Student: What surface does this minibinder cover? The target is a phage tail assembly protein from Rhodospirillales, or possibly one domain of it.

Target sequence: MDQTVRLRQAVQAHGKEIETLVLREPTGEDITVCGYPMKFGDGEAQPEAKAISKYIARLADVPPSTVKQLSTADYNECLMVIMGFFMPPESLQQNQTMGSA

Starting binder, 88 residues: ERDELSRIRFRADDATPEELFEAAREFVERLEAEGEEIEELLFAQAFKLDGRPNLFAAFRLRDGDRLNVSLFELEDGTVEASARRMPR

Backbone model:
Amino acid sequence: MDQTVRLRQAVQAHGKEIETLVLREPTGEDITVCGYPMKFGDGEAQPEAKAISKYIARLADVPPSTVKQLSTADYNECLMVIMGFFMPPESLQQNQTMGSA
Amino acid sequence: ERDELSRIRFRADDATPEELFEAAREFVERLEAEGEEIEELLFAQAFKLDGRPNLFAAFRLRDGDRLNVSLFELEDGTVEASARRMPR
């Protein structure tokens, strides 16, 4: 399901000013291109800024220069969206892995 | 109009993980006082994003939706807390 982020600070994309980003759900191809948005280690998942920035550009269809314009608040809103695409299924996947079903 | 229910700011210069977790707890308590029905903490971790203090947490809500919470340090050293509801 696409996720719309309303920007607090407008940015330039494709020659015009935009006030929203629409992030589509990632596919396997996006993972191949961007890598996973977080690094795993010691039972932890830590977001990676380089990967997050690639996902923003690719999922919202904006150039990397647009991502560099995002305010910290707007960037972290996008981070919450991207992490939401990847993180909550881990709990359900653990249950599936542990469960007799 | 404004998404004020999902955002607050805390003053902390160069926040430590302990300060981030305490601020996250206060933010979540405010969300619950304002009506969010949080059933379960799914994940929470403090980390550095490009060298800046950050915390990400995810919760399951009573209605099955998820609530993602981010705490991040602005350039002036203050920490902002924000939340976003995600469909299940």
């Amino acid at each position: 399901m696409d996720q719309t982020v309303r920007l607090r600070q407008a940015v330039q994309a494709h020659g015009k000013e935009i006030e929203t980003l629409v992030l589509r759900e990632p596919t396997g191809e996006d993972i191949t291109v961007c890598g996973y948005p977080m690094k795993f280690g010691d039972g932890e998942a830590q977001p990676e800024a380089k990967a997050i920035s690639k996902y923003i550009a690719r999922l919202a269809d904006v150039p990397p220069s647009t991502v560099k314009q995002l305010s910290t608040a707007d960037y972290n809103e996008c981070l919450m969206v991207i992490m939401g695409f990847f993180m909550p299924p881990e709990s359900l996947q653990q249950n599936q892995t542990m469960g007799s079903a | 109009e404004r998404d004020e229910l999902s955002r607050i700011r805390f003053r902390a210069d160069d926040a430590t993980p302990e300060e981030l977790f305490e601020a996250a707890r206060e933010f979540v308590e405010r969300l619950e006082a304002e009506g969010e029905e949080i059933e379960e903490l799914l994940f929470a971790q403090a980390f550095k994003l490009d060298g800046r203090p950050n915390l990400f947490a995810a919760f399951r809500l009573r209605d099955g939706d998820r609530l993602n919470v981010s705490l991040f340090e602005l350039e002036d050293g203050t920490v902002e807390a924000s939340a976003r509801r995600m469909p299940r």

Tutor: The binder lays a sheet of strands across a target helix running from about T72 to F85. That helix offers greasy side chains at L79, M80 and M83, beside polar N76 and E77. The sheet also reaches the target's strands at E44 to P47 and around Q3. All structures and binding effects discussed here are computed predictions, not measurements.

Student: What happens with the binder edits L42I, L74F and S82P?

Tutor: That variant is far inferior to the start by the score. In the starting binder, L42 has no lasting target contact, L74 rests against target T72, and S82 grazes target E77 and M80. The variant has no reliably predicted placement, so its contacts are unknown. Proline removes a backbone hydrogen-bond donor and may disrupt strand 5, though its effect is not isolated.

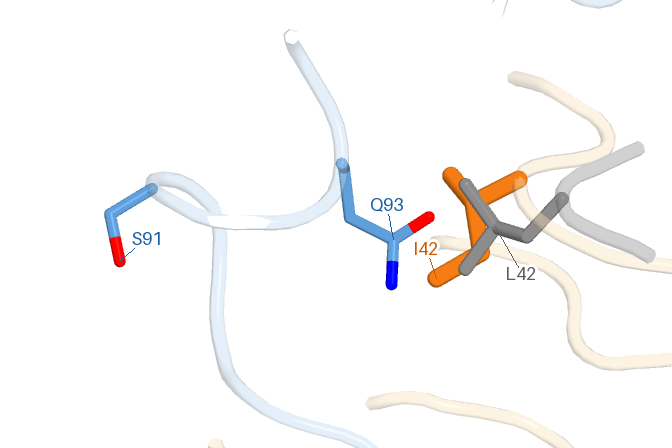
Binder edit L42I is shown near target S91 and Q93, with the old side chain gray, the new one orange and target residues blue. Each close-up shows one of several predicted models, with close polar atoms joined by dashes; some don't hold up in repeat predictions, and the text doesn't count them.

Student: How about R2P with A46V?

Tutor: By the score, it is inferior to the start. Neither loop position 2 nor position 46 in strand 2 holds a contact before or after. Elsewhere, binder F43 gains target A45 while binder L74 loses target T72. These contacts do not really explain the decline.

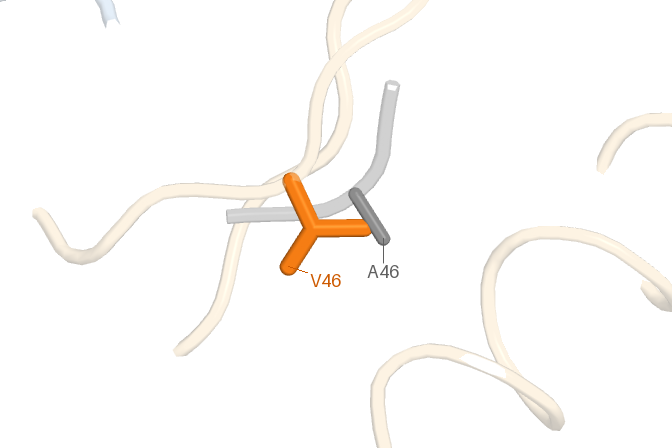
Binder edit A46V is shown, with no target residue near enough to draw.

Student: And L42M with R84Q?

Tutor: This pair is also inferior by the score. Binder R84, on strand 5, forms a salt bridge with target E77, hydrogen-bonds to target Q3 and the T4 backbone, and lies against target M80 and V81. The shorter, neutral glutamine hydrogen-bonds to E77 and still meets M80, but loses the rest. That loss plausibly outweighs gains such as binder M42 reaching target P89.

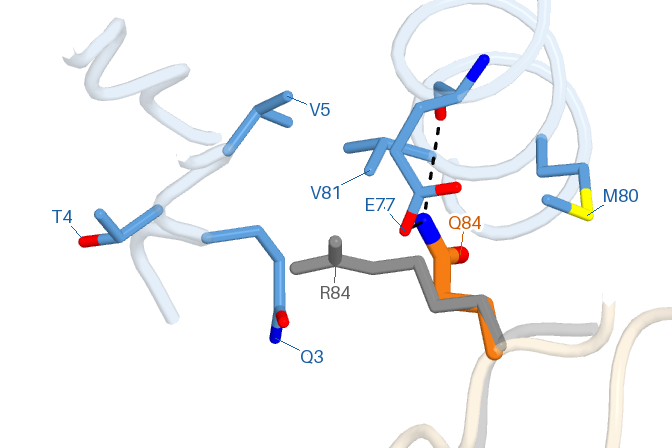
Binder edit R84Q is shown with target Q3, T4, V5, E77, M80 and V81.

Student: What do R66F and S82Y do together?

Tutor: They make the design far inferior by the score. Binder R66, on strand 4, only brushes target G84 and P89, whereas phenylalanine settles against P89. Binder Y82 turns light contact with target E77 and M80 into packing and hydrogen-bonds to E77. Added contacts therefore need not mean improvement, and they leave this drop unexplained.

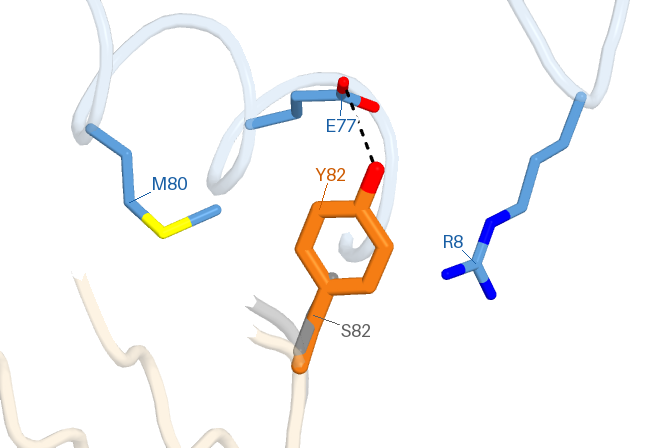
Binder edit S82Y is shown with target R8, E77 and M80.

Student: What about N54E and R84E?

Tutor: The result is far inferior by the score, and no trustworthy complex emerges. Binder N54, on strand 3, originally hydrogen-bonds to target N76, while binder R84 pairs with target E77. Glutamate at 84 would put two negative charges together, a likely penalty, although either edit could contribute.

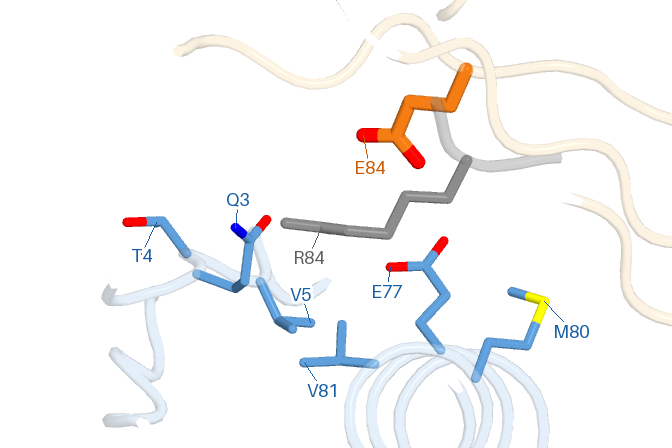
Binder edit R84E is shown with target Q3, T4, V5, E77, M80 and V81.

Student: How does the combination D50R, A83I and R84M fare?

Tutor: It is about level with the start by the score, so the start remains the running best. Methionine at 84 keeps the packing against target M80 and V81 but gives up arginine's polar bonds. Binder loop position 50 goes from grazing target A49 to lying against target Y75 and bonding to the target's L70 backbone. Binder position 83 only skims target M80 either way. The binder also shifts, and its F72 loses target T72. Gains may offset losses here, so arginine at 84 is not indispensable in every setting.

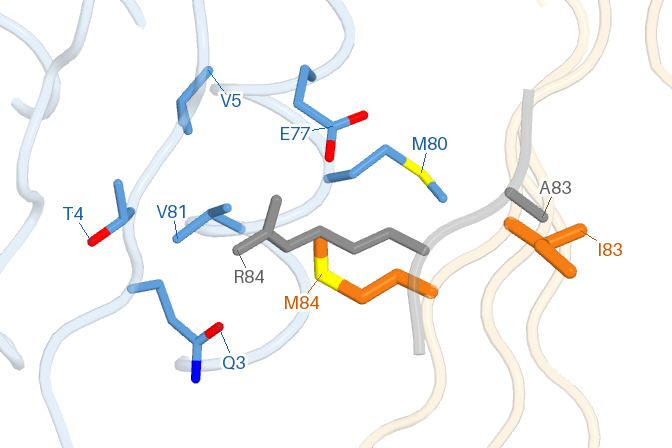
Binder edits R84M and A83I are shown with target Q3, T4, V5, E77, M80 and V81.

Student: What comes of A58S with L71V?

Tutor: This variant is superior by the score and becomes the running best, carrying both edits forward. Neither original residue has a steady target contact. Afterward, binder S58 on strand 3 just reaches target L92, while binder V71 on strand 4 still makes none. Binder R66 gains hydrogen bonds to the target backbone at G84 and M87. The benefit may be indirect, and neither edit can take sole credit.

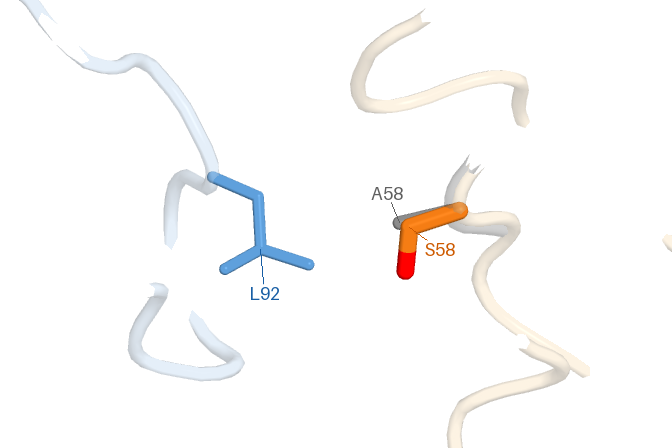
Binder edit A58S is shown with target L92.

Student: On that background, what about E1Q, E73D and R84H?

Tutor: The score puts it as far inferior to the running best, and its placement is uncertain. Beforehand, binder E1 has no stable contact and binder E73 only grazes target T72. Suspicion falls on R84H, since histidine is shorter and mostly uncharged, a poor substitute in the salt bridge to target E77.

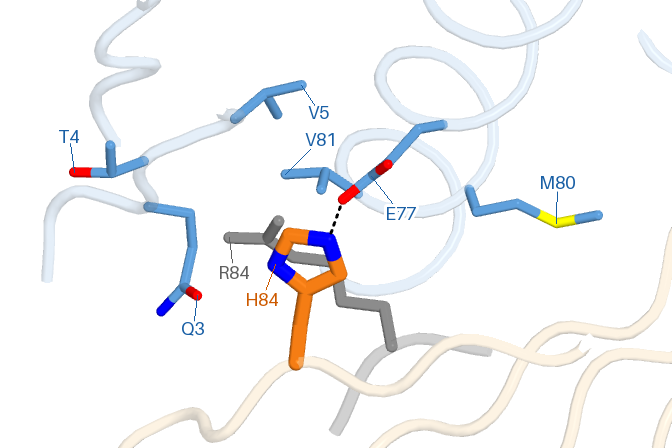
Binder edit R84H is shown with target Q3, T4, V5, E77, M80 and V81.

Student: And R66W plus N68G?

Tutor: That one is inferior by the score. Tryptophan stays against target G84 but loses arginine's backbone hydrogen bonds and its contact with target P89. Binder N68, further along strand 4, both rests on target M80 and bonds to its backbone, whereas glycine hardly reaches it. Glycine also tends to destabilize strands, so either edit could be costly.

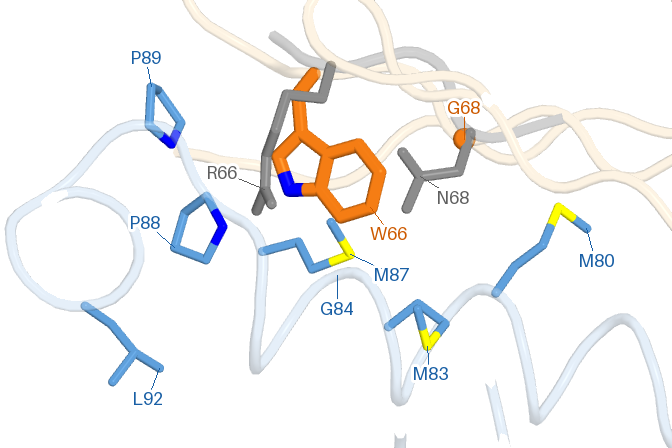
Binder edits R66W and N68G are shown with target residues including M80, G84, M87 and P89.

Student: Where do L42Q and F56S leave the design?

Tutor: Far inferior by the score, without a dependable binding arrangement. In the running best, binder L42 leans on target L92, and binder F56, on strand 3, covers target L79, M80, M83 and M87. Both edits replace greasy side chains with polar ones. Losing the ring over that central hydrophobic patch is probably the greater harm.

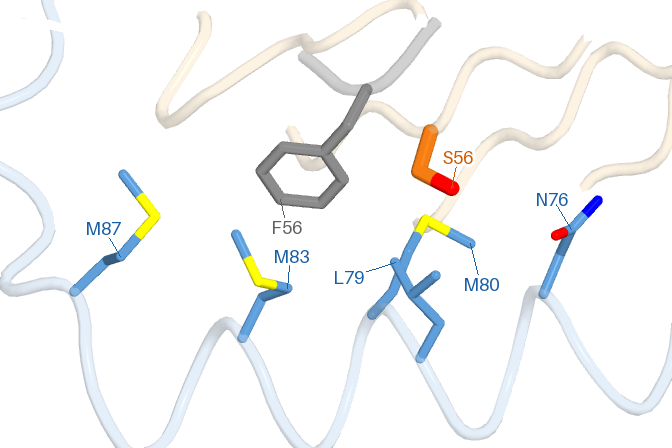
Binder edit F56S is shown with target N76, L79, M80, M83 and M87.

Student: What about R2P, Q45T and S70A?

Tutor: Together they are superior by the score, and all three join the running best. On strand 2, binder Q45 lies against target E44, while threonine instead hydrogen-bonds to target Q46 and the A45 backbone. Threonine also suits strands well. On strand 4, S70A gives up a hydrogen bond to target N76, but the small methyl group fits against both N76 and target M80. Binder F47 trades target Q46 for L79. Binder position 2 still makes no steady contact, so the other two edits seem the likelier contributors.

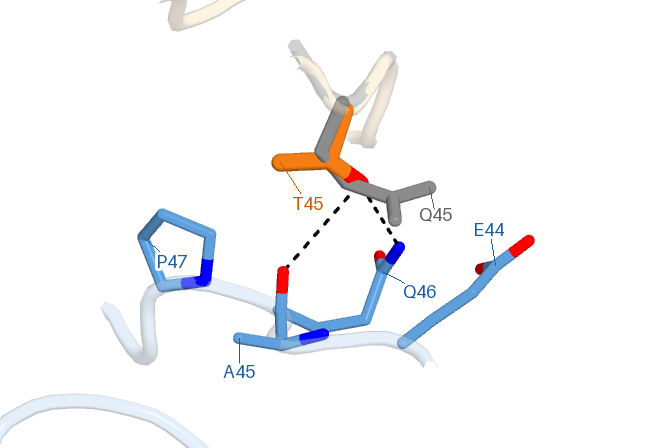
Binder edit Q45T is shown with target E44, A45, Q46 and P47.

Student: How do E39V and R66L fare?

Tutor: By the score they are superior, giving a new running best that keeps both. Binder position 39, on strand 2, has no persistent contact either way. Leucine at 66 exchanges a hydrogen bond to the target's G84 backbone for packing against target G84 and M87. Binder R60 also gains a bond to the target's P88 backbone and contact with target E90. A medium-sized hydrophobic residue may suit this end of the helix, though leucine and the earlier aromatics all come with other edits.

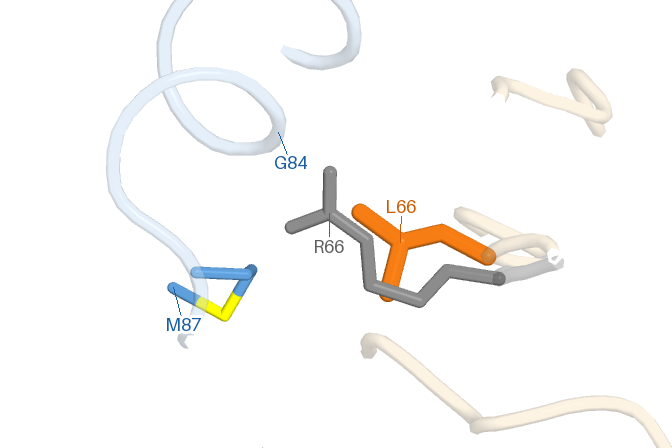
Binder edit R66L is shown with target G84 and M87.

Student: What happens with R7D and A70W?

Tutor: The variant is far inferior by the score and cannot be placed with confidence. Binder R7 sits in a loop near target R8, so aspartate would seem to relieve a repulsion. But binder A70 sits directly against target N76 and M80, where tryptophan probably lacks room. Crowding could mask any benefit from the charge reversal.

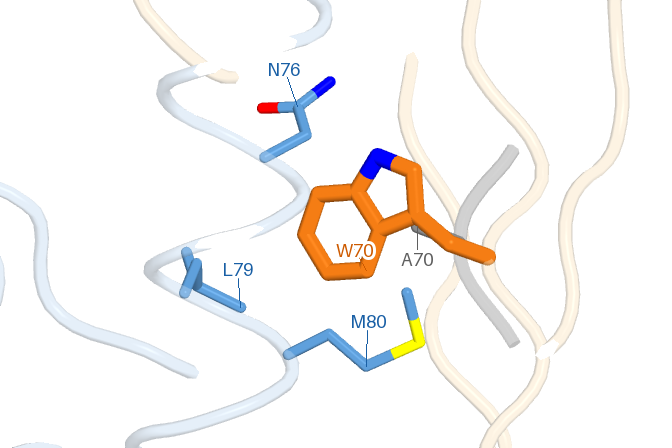
Binder edit A70W is shown with target N76, L79 and M80.

Student: And E73R with E75D?

Tutor: The design is essentially unchanged by the score, and neither edit is kept. Binder position 73, on strand 4, skims target T72 with either charge. Binder loop position 75 goes from no steady contact to brushing T72, while binder L74 loses its packing there. This edge appears fairly tolerant.

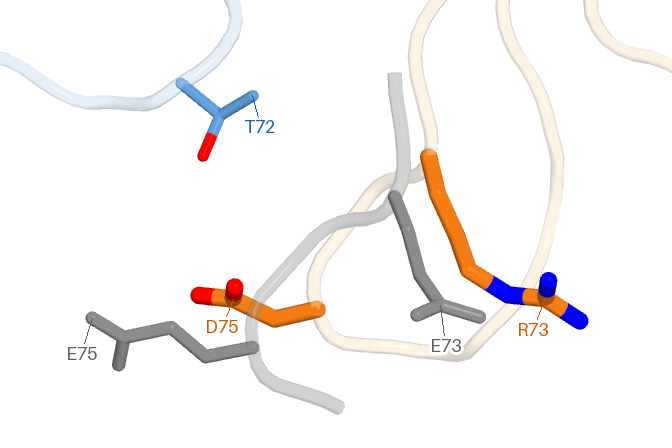
Binder edits E73R and E75D are shown with target T72.

Student: What of N54V, R62P and E75D?

Tutor: That set is far inferior by the score. Valine cannot make binder N54's hydrogen bond to target N76 and scarcely touches it. Binder A70 loses N76 too, and binder L66 loses target G84. Binder D75 gains a bond to target T72, and binder R60 swaps its bond to target P88 for a salt bridge with target E90. The loss around N76 is a plausible cause, although binder P62, which like the original arginine holds no target contact, could distort its loop.

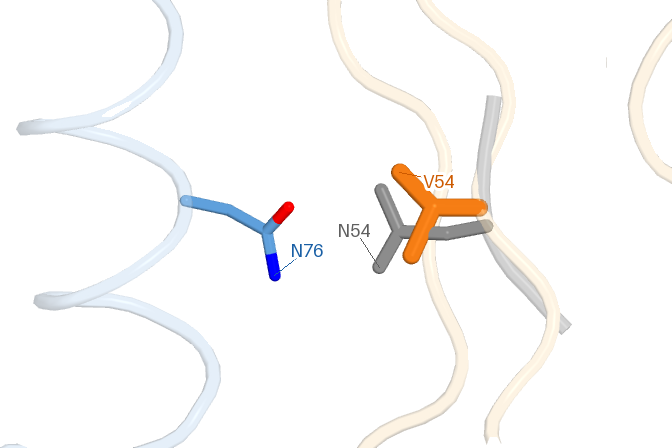
Binder edit N54V is shown with target N76.

Student: How about F47W and F72I?

Tutor: They are inferior to the running best by the score. On strand 2, tryptophan keeps the contacts with target P47 and L79 and adds target Q46. On strand 4, isoleucine retains target T72, A73 and N76. Binder L42 and F43 gain some packing, but binder A70 loses target N76. The phenylalanines may simply fit better, though the contacts do not settle it.

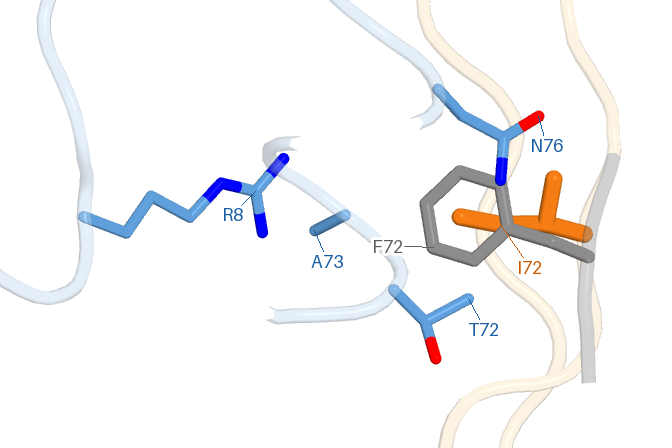
Binder edit F72I is shown with target R8, T72, A73 and N76.

Student: What do N54R and F56Y give?

Tutor: A variant that is far inferior by the score. Arginine still hydrogen-bonds to target N76 and now presses against it, and tyrosine still covers target L79, M80 and M83. Binder E75 gains a bond to target T72, while binder A70 again loses N76. Such similar contacts explain little. Perhaps arginine is too bulky, or the tyrosine hydroxyl is costly to bury in a greasy patch.

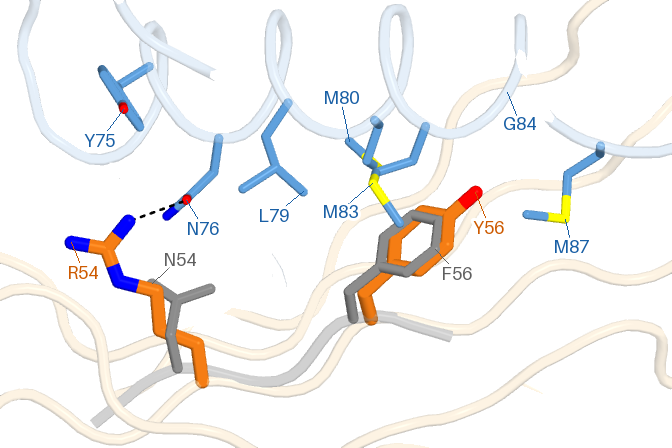
Binder edits F56Y and N54R are shown with target residues including N76, L79, M80 and M83.

Student: Which design is best overall?

Tutor: The one carrying R2P, E39V, Q45T, A58S, R66L, S70A and L71V. It is far superior to the start by the score, and its interface is confidently predicted.

Its sequence is: EPDELSRIRFRADDATPEELFEAAREFVERLEAEGEEIVELLFATAFKLDGRPNLFASFRLRDGDLLNVAVFELEDGTVEASARRMPR

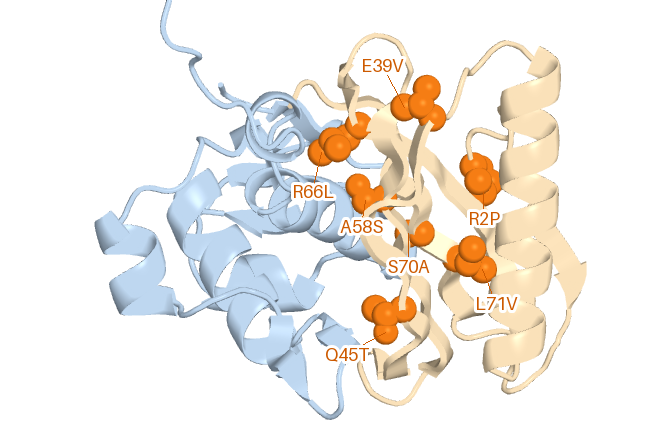
The final complex is shown with the target pale blue, the binder pale orange and side chains that differ from the start as orange spheres.

Student: So what does this target want from a binder?

Tutor: The predictions favor a sheet with a hydrophobic center and well-placed polar partners. Binder F56 covers target L79, M80 and M83, flanked by binder F47 on target P47 and L79, binder L49 on target A49 and Y75, and binder F72 on target T72, A73 and N76. Asparagines at binder 54 and 68 bond to target N76 and the M80 backbone, while binder R84 supplies both a charge for target E77 and a long chain for packing.

They also favor modest side chains around these anchors. In the final model, binder A70 fits against target N76 and M80, binder T45 now rests on target P47, and binder S58 and L66 meet target M87.

The predictions argue against bulk at binder 70, proline or tyrosine at 82, glycine at 68, glutamate, histidine or glutamine at 84, and the tested replacements for N54 and F56. Because the edits all come in groups, each single-position preference remains an inference.